Engineer: The target is an IDEAL domain-containing protein from Planococcaceae, with this sequence: MESNYSYAEFLKVVGKNSSTRHAEKLLNEIYLDLFLKHIHREQIKERLLTLIDISLDGRDEQSFRLYAEKLAKADEKD

The starting binder is an antibody Fv: VH: QVQLVQSGAEVKKPGASVKVSCKASGYTSTSPYMNWVRQAPGQGLEWMGEINLNNGDTYYDEKFQGRVTMTRDTSISTAYMELSRLRSDDTAVYYCARGTLNGFFSFAYWGQGTTVTVSS VL: DIQMTQSPSFLSASVGDRVTITCRASQSIYYLLAWYQQKPEKAPKRLIYKASTLASGVPSRFSGSGSGTEFTLTISSLQPEDFATYYCQQALRLPLTFGQGTKLEIK

In silico complex, binder last:
Amino acid sequence: MESNYSYAEFLKVVGKNSSTRHAEKLLNEIYLDLFLKHIHREQIKERLLTLIDISLDGRDEQSFRLYAEKLAKADEKD
Amino acid sequence: QVQLVQSGAEVKKPGASVKVSCKASGYTSTSPYMNWVRQAPGQGLEWMGEINLNNGDTYYDEKFQGRVTMTRDTSISTAYMELSRLRSDDTAVYYCARGTLNGFFSFAYWGQGTTVTVSS
Amino acid sequence: DIQMTQSPSFLSASVGDRVTITCRASQSIYYLLAWYQQKPEKAPKRLIYKASTLASGVPSRFSGSGSGTEFTLTISSLQPEDFATYYCQQALRLPLTFGQGTKLEIK
């Protein structure tokens, strides 16, 4: 199960007596991590698409099937 | 240049099995996978599965898993699709189809089709 | 599984018209899409693969465009022999899937 959560739900999880500055810092670190993971995943998809192009041009069906399946699986995790 | 010639029409009763053949002729480099696609009367195209003619590996659509068996005989360049426990809604034209080396999952070569009728 | 949806399901047009058929995928298939033409009681014929690459022997009035989830097949000047049903097909992953078809009638 993939989950997305809102800023409001996150604040409830972090704690009731924490300082606002500590909660905001934690949120920023989590958002940065999520953003970097998203960018990395998009870069992997772009590389896989390039490899698919190469496999079609090179008439390499085994490589095409491998990269196409990996690309489709990467889309499922989004 | 490449031709796929299928076996003739079949009439079957519910509960029976049917085995359709597809012979490849013509000399060319093509994808080693033979695909099977069916089409019920007045309906669209439905992919059933594929077989690698070199090593016999198969992949079936979940809808047909357990009822379909794809085989080949490399000595005569022929692929087979067998569908068991036939029902009236298996009445369709069954096609074999094959991709090119530069368009793998898209089918440039199609057999003429084999009509299978399932009726009492 | 990747679902493919075509629109319209039925289209009526005159000789010389520009005709557009649309295909939508339930997830990105990038450019990995094929178009087929099927005339009554005949096997399908591949028109286009990789979204926009015209298959050998196909008249230049046929063209394909799109990527990701939305694709179009265009016939720039409809001819009498273009009466047929048209199918799109995603070419990314197994199981391979087709759109439900667009029946084109010519007056």

Where do they meet?

Analyst: Every structure and outcome here is a computed prediction, untested by experiment. Binder residues carry HC or LC for the heavy or light chain, and numbering runs sequentially along each chain.

The site is mostly helical. Target L49, L56, F64, A68, L71 and A72 offer a hydrophobic surface among charged residues, including D53, R59, E61, R65, E69, D75 and E76. The binder covers it with aromatic rings and leucines, while HC E50 forms a salt bridge with target R65, and LC R93 pairs with target E69 and E76.

Engineer: What happens with HC G99->Q and HC L101->S together, in CDR-H3?

Analyst: The variant ranks about the same, so the parent sequence, meaning the best so far, stays. HC G99 has no consistent contact, and glutamine only grazes target E61 and R65. Serine rests against target R59 as leucine does, suggesting that this contact may not need a large side chain.

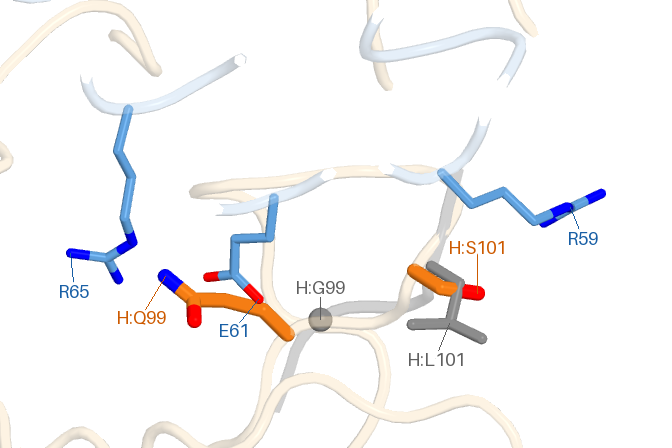
HC G99->Q and HC L101->S, with old side chains gray, new ones orange, and target R59, E61 and R65 blue. Dashes in these pictures mark polar contacts in a single prediction; the text goes by what most predictions agree on, which may be fewer bonds.

Engineer: And HC L101->R alone?

Analyst: It is predicted to bind more weakly. Leucine lies against target R59, whereas the arginine variant has no reliable placement. A charged group may be hard to accommodate there, though that is an inference.

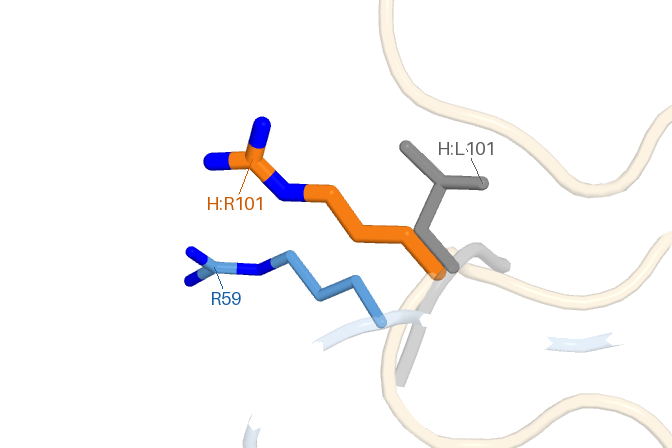
HC L101->R beside target R59.

Engineer: How about HC S31->K with HC Y33->K, in CDR-H1?

Analyst: That pair ranks far worse. In the parent sequence, HC S31 hydrogen-bonds to target E61, and the HC Y33 ring lies against target E61 and R65. With the lysines, the binding arrangement is uncertain. Losing the ring or putting positive charge near target R65 could outweigh any attraction to E61, but neither swap can be singled out.

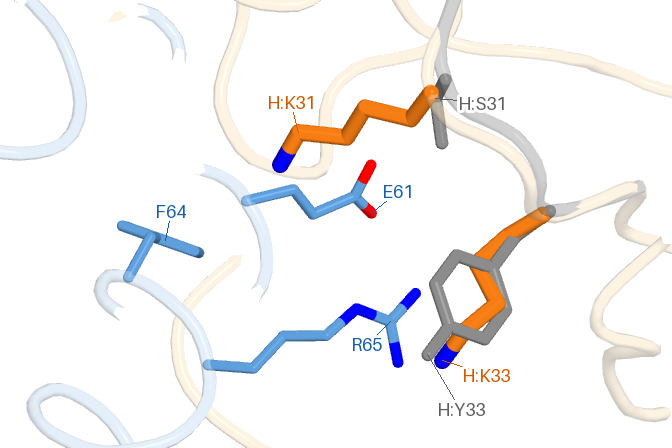
HC S31->K and HC Y33->K overlaid on the parent pose, with target E61, F64 and R65.

Engineer: What do LC Y31->M in CDR-L1 and LC L94->Y in CDR-L3 do?

Analyst: Together they are predicted to weaken binding. LC Y31 contacts target L49, D53 and L56 and hydrogen-bonds to D53, while LC L94 only brushes target R65. The variant cannot be placed with confidence. Methionine lacks tyrosine's ring and hydroxyl, a plausible cost, although the extra bulk at LC 94 may also matter.

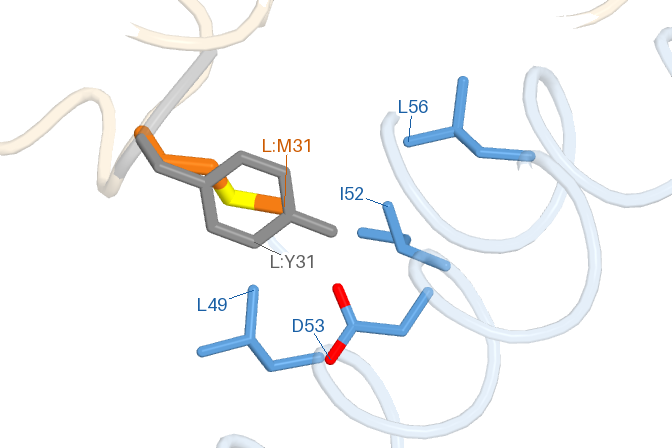
LC Y31->M superimposed on the parent pose, with target L49, I52, D53 and L56.

Engineer: What about HC S106->T, in CDR-H3?

Analyst: It is predicted to be helpful and enters the parent sequence. Neither residue holds a steady contact with the target, so contacts do not explain the gain. Threonine's branched side chain might help set the loop's shape.

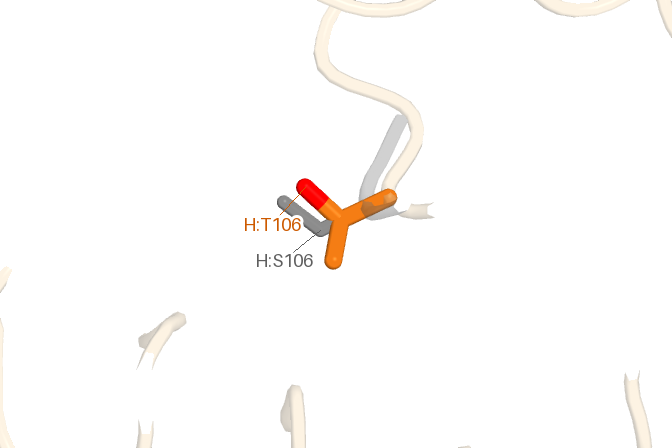
HC S106->T, with no target residue near enough to be drawn.

Engineer: In the same loop, how do HC N102->E and HC G103->S fare?

Analyst: The modelled interface improves, and both swaps are carried forward. Asparagine only skims target L56 and R59, whereas glutamate forms a salt bridge with R59. Serine lightly touches target L56, where glycine has no lasting contact. The new charge pair is a reasonable explanation, but serine could also restrain the loop, so the credit belongs to the pair.

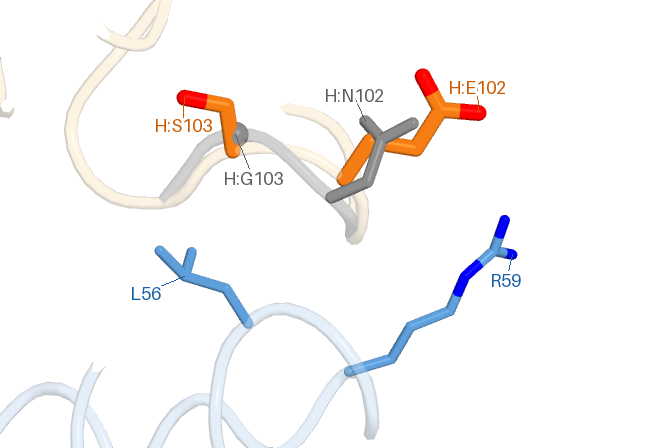
HC N102->E and HC G103->S near target L56 and R59.

Engineer: What comes of HC F105->Q in CDR-H3 with LC A91->L in CDR-L3?

Analyst: This variant is predicted to bind much more weakly. HC F105 sits against target F64 and R65, and glutamine keeps only the R65 contact. LC 91 just grazes target F64 as either alanine or leucine. Lost ring packing on F64 is a likely contributor, though the larger leucine may also crowd its neighbours.

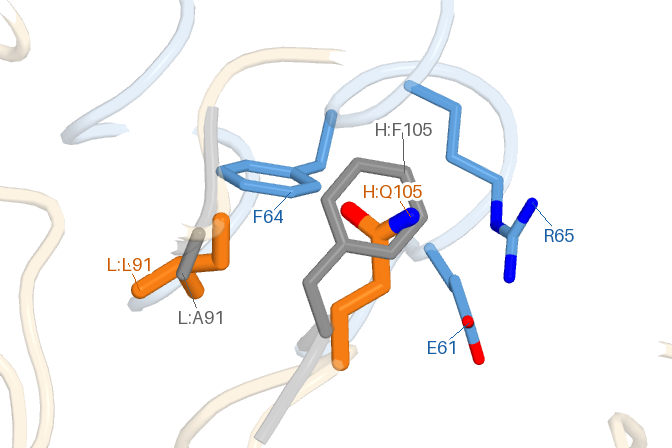
HC F105->Q and LC A91->L with target E61, F64 and R65.

Engineer: And LC Y31->E?

Analyst: It ranks far worse. The binder adopts a different pose, with glutamate against target L32 in place of tyrosine's contacts with target L49, D53 and L56. In the original pose, a carboxylate would face leucines and another acid, probably a poor match. The methionine variant also fits a preference for a ring that can donate a hydrogen bond.

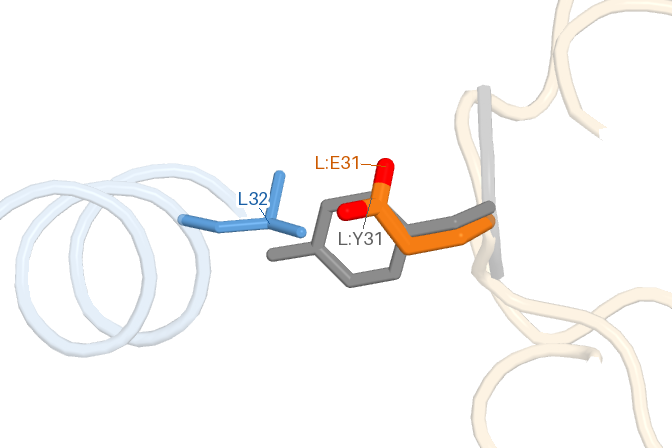
LC Y31->E with target L32, the parent binder laid onto the variant's pose.

Engineer: What does LC L92->I do in CDR-L3?

Analyst: It is predicted to strengthen binding, and this variant becomes the parent sequence. Both side chains lie against target A68 and A72, so the partners alone do not explain the difference. Isoleucine branches closer to the backbone and may fit better over the small alanines on this helix face.

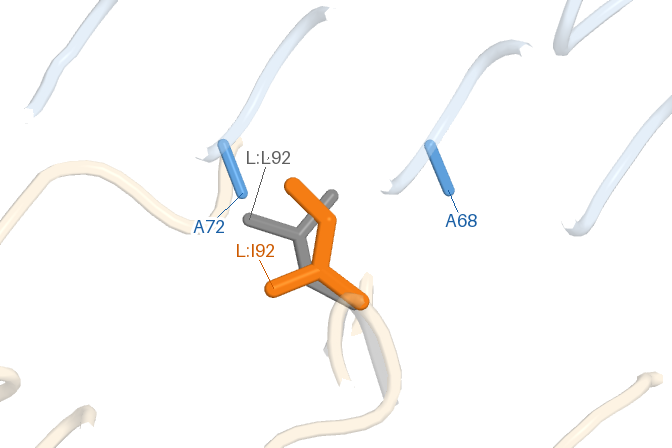
LC L92->I beside target A68 and A72.

Engineer: How does HC Y33->F with LC A91->G compare?

Analyst: The modelled interface deteriorates. Phenylalanine stays against target E61 and R65 but cannot make the hydrogen bond to target Q62 that HC Y33 has in the current parent sequence. Glycine, like alanine, hardly reaches target F64.

Contacts shift elsewhere too. LC Y30 gives up target L71 and its hydrogen bond to D75 for packing and a hydrogen bond with D53. LC Q27 loses a hydrogen bond to the backbone of target A72, while LC I92 gains contact with target L71. The missing hydroxyl, a looser CDR-L3, or both could be responsible.

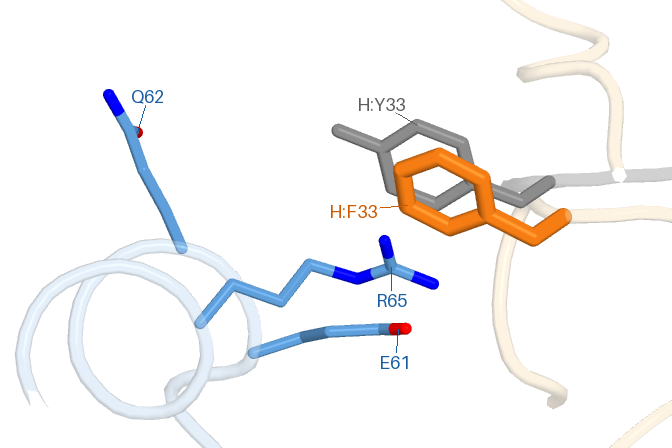
HC Y33->F with target E61, Q62 and R65.

Engineer: What about LC I92->W?

Analyst: That swap is predicted to be very harmful. Isoleucine fits against target A68 and A72, but no dependable pose emerges with tryptophan. Since leucine also fits, the likeliest reading is that the indole ring is too large for the space beside the helix.

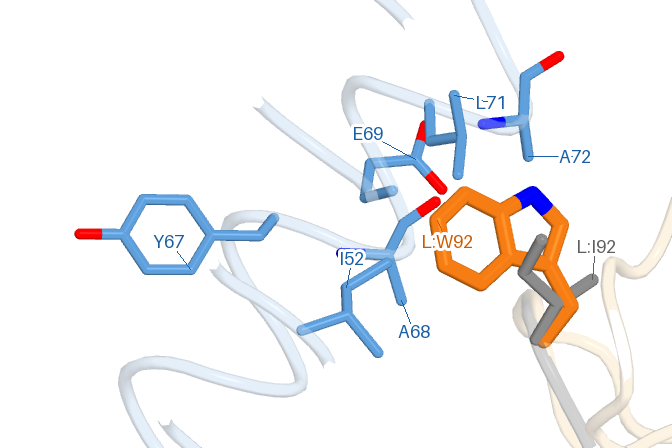
LC I92->W overlaid on the parent pose, with target I52, Y67, A68, E69, L71 and A72.

Engineer: And HC F105->H?

Analyst: It is predicted to be harmless, ranking about level, and the parent sequence keeps phenylalanine. Histidine preserves the contacts with target F64 and R65, although LC R93 loses its packing against target E69. Glutamine does not hold the F64 contact, so a flat ring may matter more here than strong hydrophobicity.

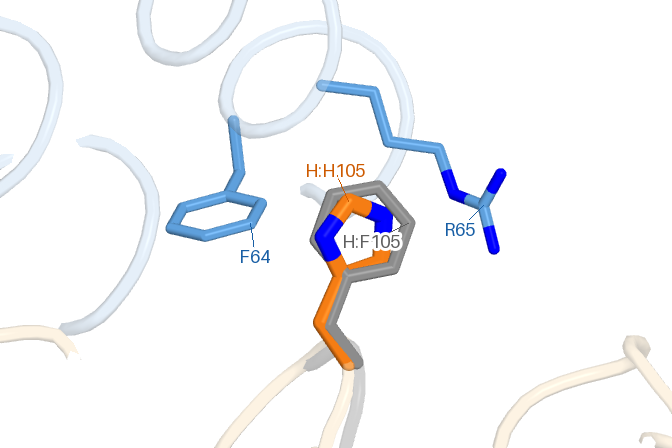
HC F105->H beside target F64 and R65.

Engineer: How does HC L101->D fare?

Analyst: It ranks far worse. Leucine's contact with target R59 gives way to an uncertain pose, even though aspartate could in principle pair with arginine. Both charges do poorly at HC 101, while the serine-containing variant holds level, so simple attraction and repulsion cannot account for the pattern. The cost of partly shielding a charge from water might.

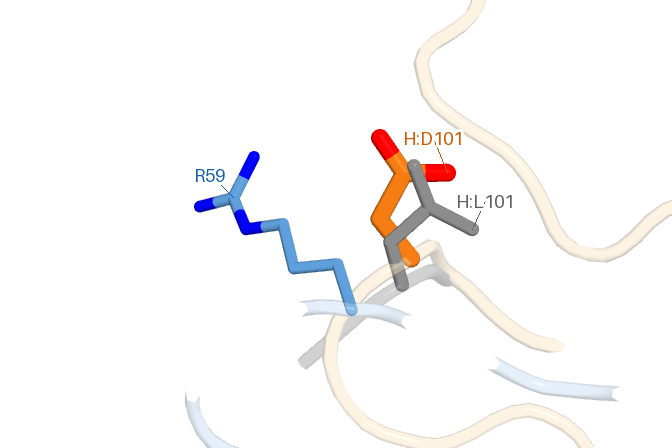
HC L101->D superimposed on the parent pose, with target R59.

Engineer: What happens with LC Y30->V, in CDR-L1?

Analyst: The variant is predicted to bind far more weakly. Tyrosine spans target L49, L71 and D75 and hydrogen-bonds to D75, while the valine variant has no trustworthy placement. Valine is hydrophobic, but it has no hydroxyl and is probably too short to bridge those residues.

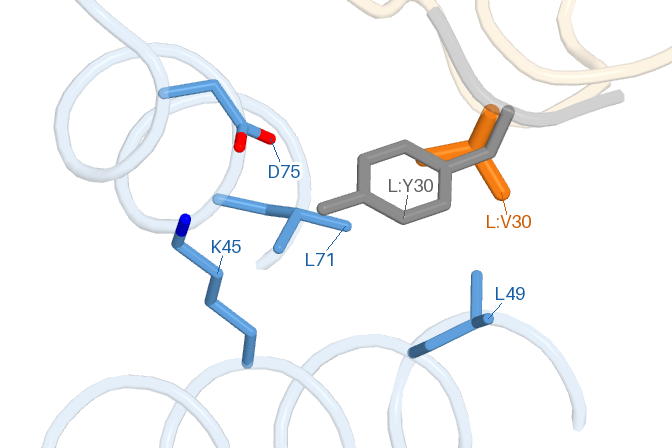
LC Y30->V laid onto the parent pose, with target K45, L49, L71 and D75.

Engineer: And HC F104->V, in CDR-H3?

Analyst: The modelled interface deteriorates sharply. Phenylalanine nestles among target L56, R59, D60, E61 and F64, where a short loop joins the helices. With valine, the complex is no longer confidently predicted. The smaller side chain presumably leaves much of that corner unfilled.

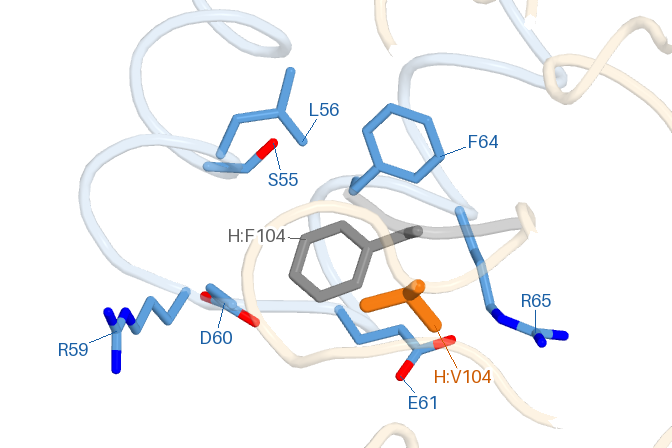
HC F104->V overlaid on the parent pose, with target S55, L56, R59, D60, E61, F64 and R65.

Engineer: What does LC Y30->K do?

Analyst: It is predicted to weaken binding greatly. Tyrosine covers target L49 and L71 while hydrogen-bonding to D75, and the lysine variant yields no convincing pose. Lysine has length and could pair with target D75, yet that appears insufficient. Taken with valine, this suggests the position favors a broad ring with a polar tip.

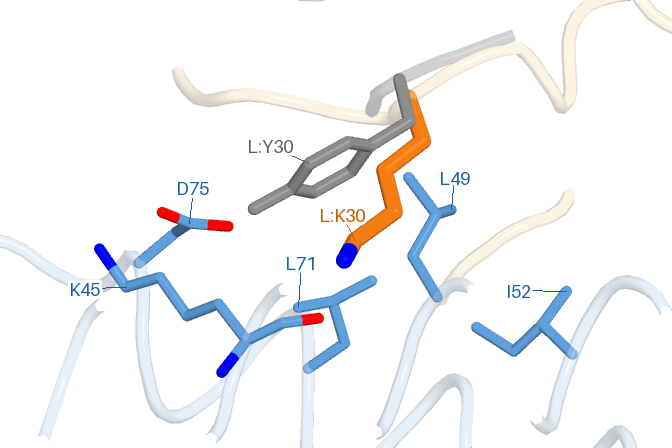
LC Y30->K superimposed on the parent pose, with target K45, L49, I52, L71 and D75.

Engineer: Which design ranks best overall?

Analyst: The one carrying HC N102->E, HC G103->S, HC S106->T and LC L92->I. It ranks far better than the start, and its interface is confidently predicted. Its sequence is: VH: QVQLVQSGAEVKKPGASVKVSCKASGYTSTSPYMNWVRQAPGQGLEWMGEINLNNGDTYYDEKFQGRVTMTRDTSISTAYMELSRLRSDDTAVYYCARGTLESFFTFAYWGQGTTVTVSS VL: DIQMTQSPSFLSASVGDRVTITCRASQSIYYLLAWYQQKPEKAPKRLIYKASTLASGVPSRFSGSGSGTEFTLTISSLQPEDFATYYCQQAIRLPLTFGQGTKLEIK

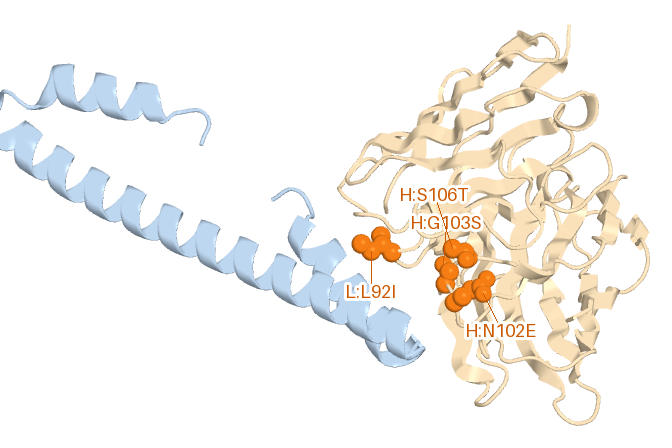
The whole final complex, with the target pale blue, the binder pale orange, and side chains that differ from the start as orange spheres.

Engineer: So what does this target want from a binder?

Analyst: The predictions favor aromatic rings over its hydrophobic surface. That means phenylalanine at HC 104 between target L56 and F64, and phenylalanine or histidine at HC 105 against target F64 and R65. They favor tyrosine where packing and hydrogen bonding meet: LC Y30 with target D75, LC Y31 with target D53 and, on the evidence of paired swaps only, HC Y33 with target Q62. Over target A68 and A72, LC 92 does best with isoleucine.

In CDR-H3, they favor an uncharged HC 101, threonine at HC 106, and HC E102 together with HC S103. The salt bridge from HC E102 to target R59 is not among the final design's steady contacts, so its role remains uncertain. That design keeps HC S31 with target E61, HC E50 with target R65, and LC R93 with target E69 and E76, though no variant isolates their contributions.

The predictions argue against either charge at HC 101, tryptophan's bulk at LC 92, and trading the interface rings for small or charged side chains, even when an opposite charge lies nearby on the target.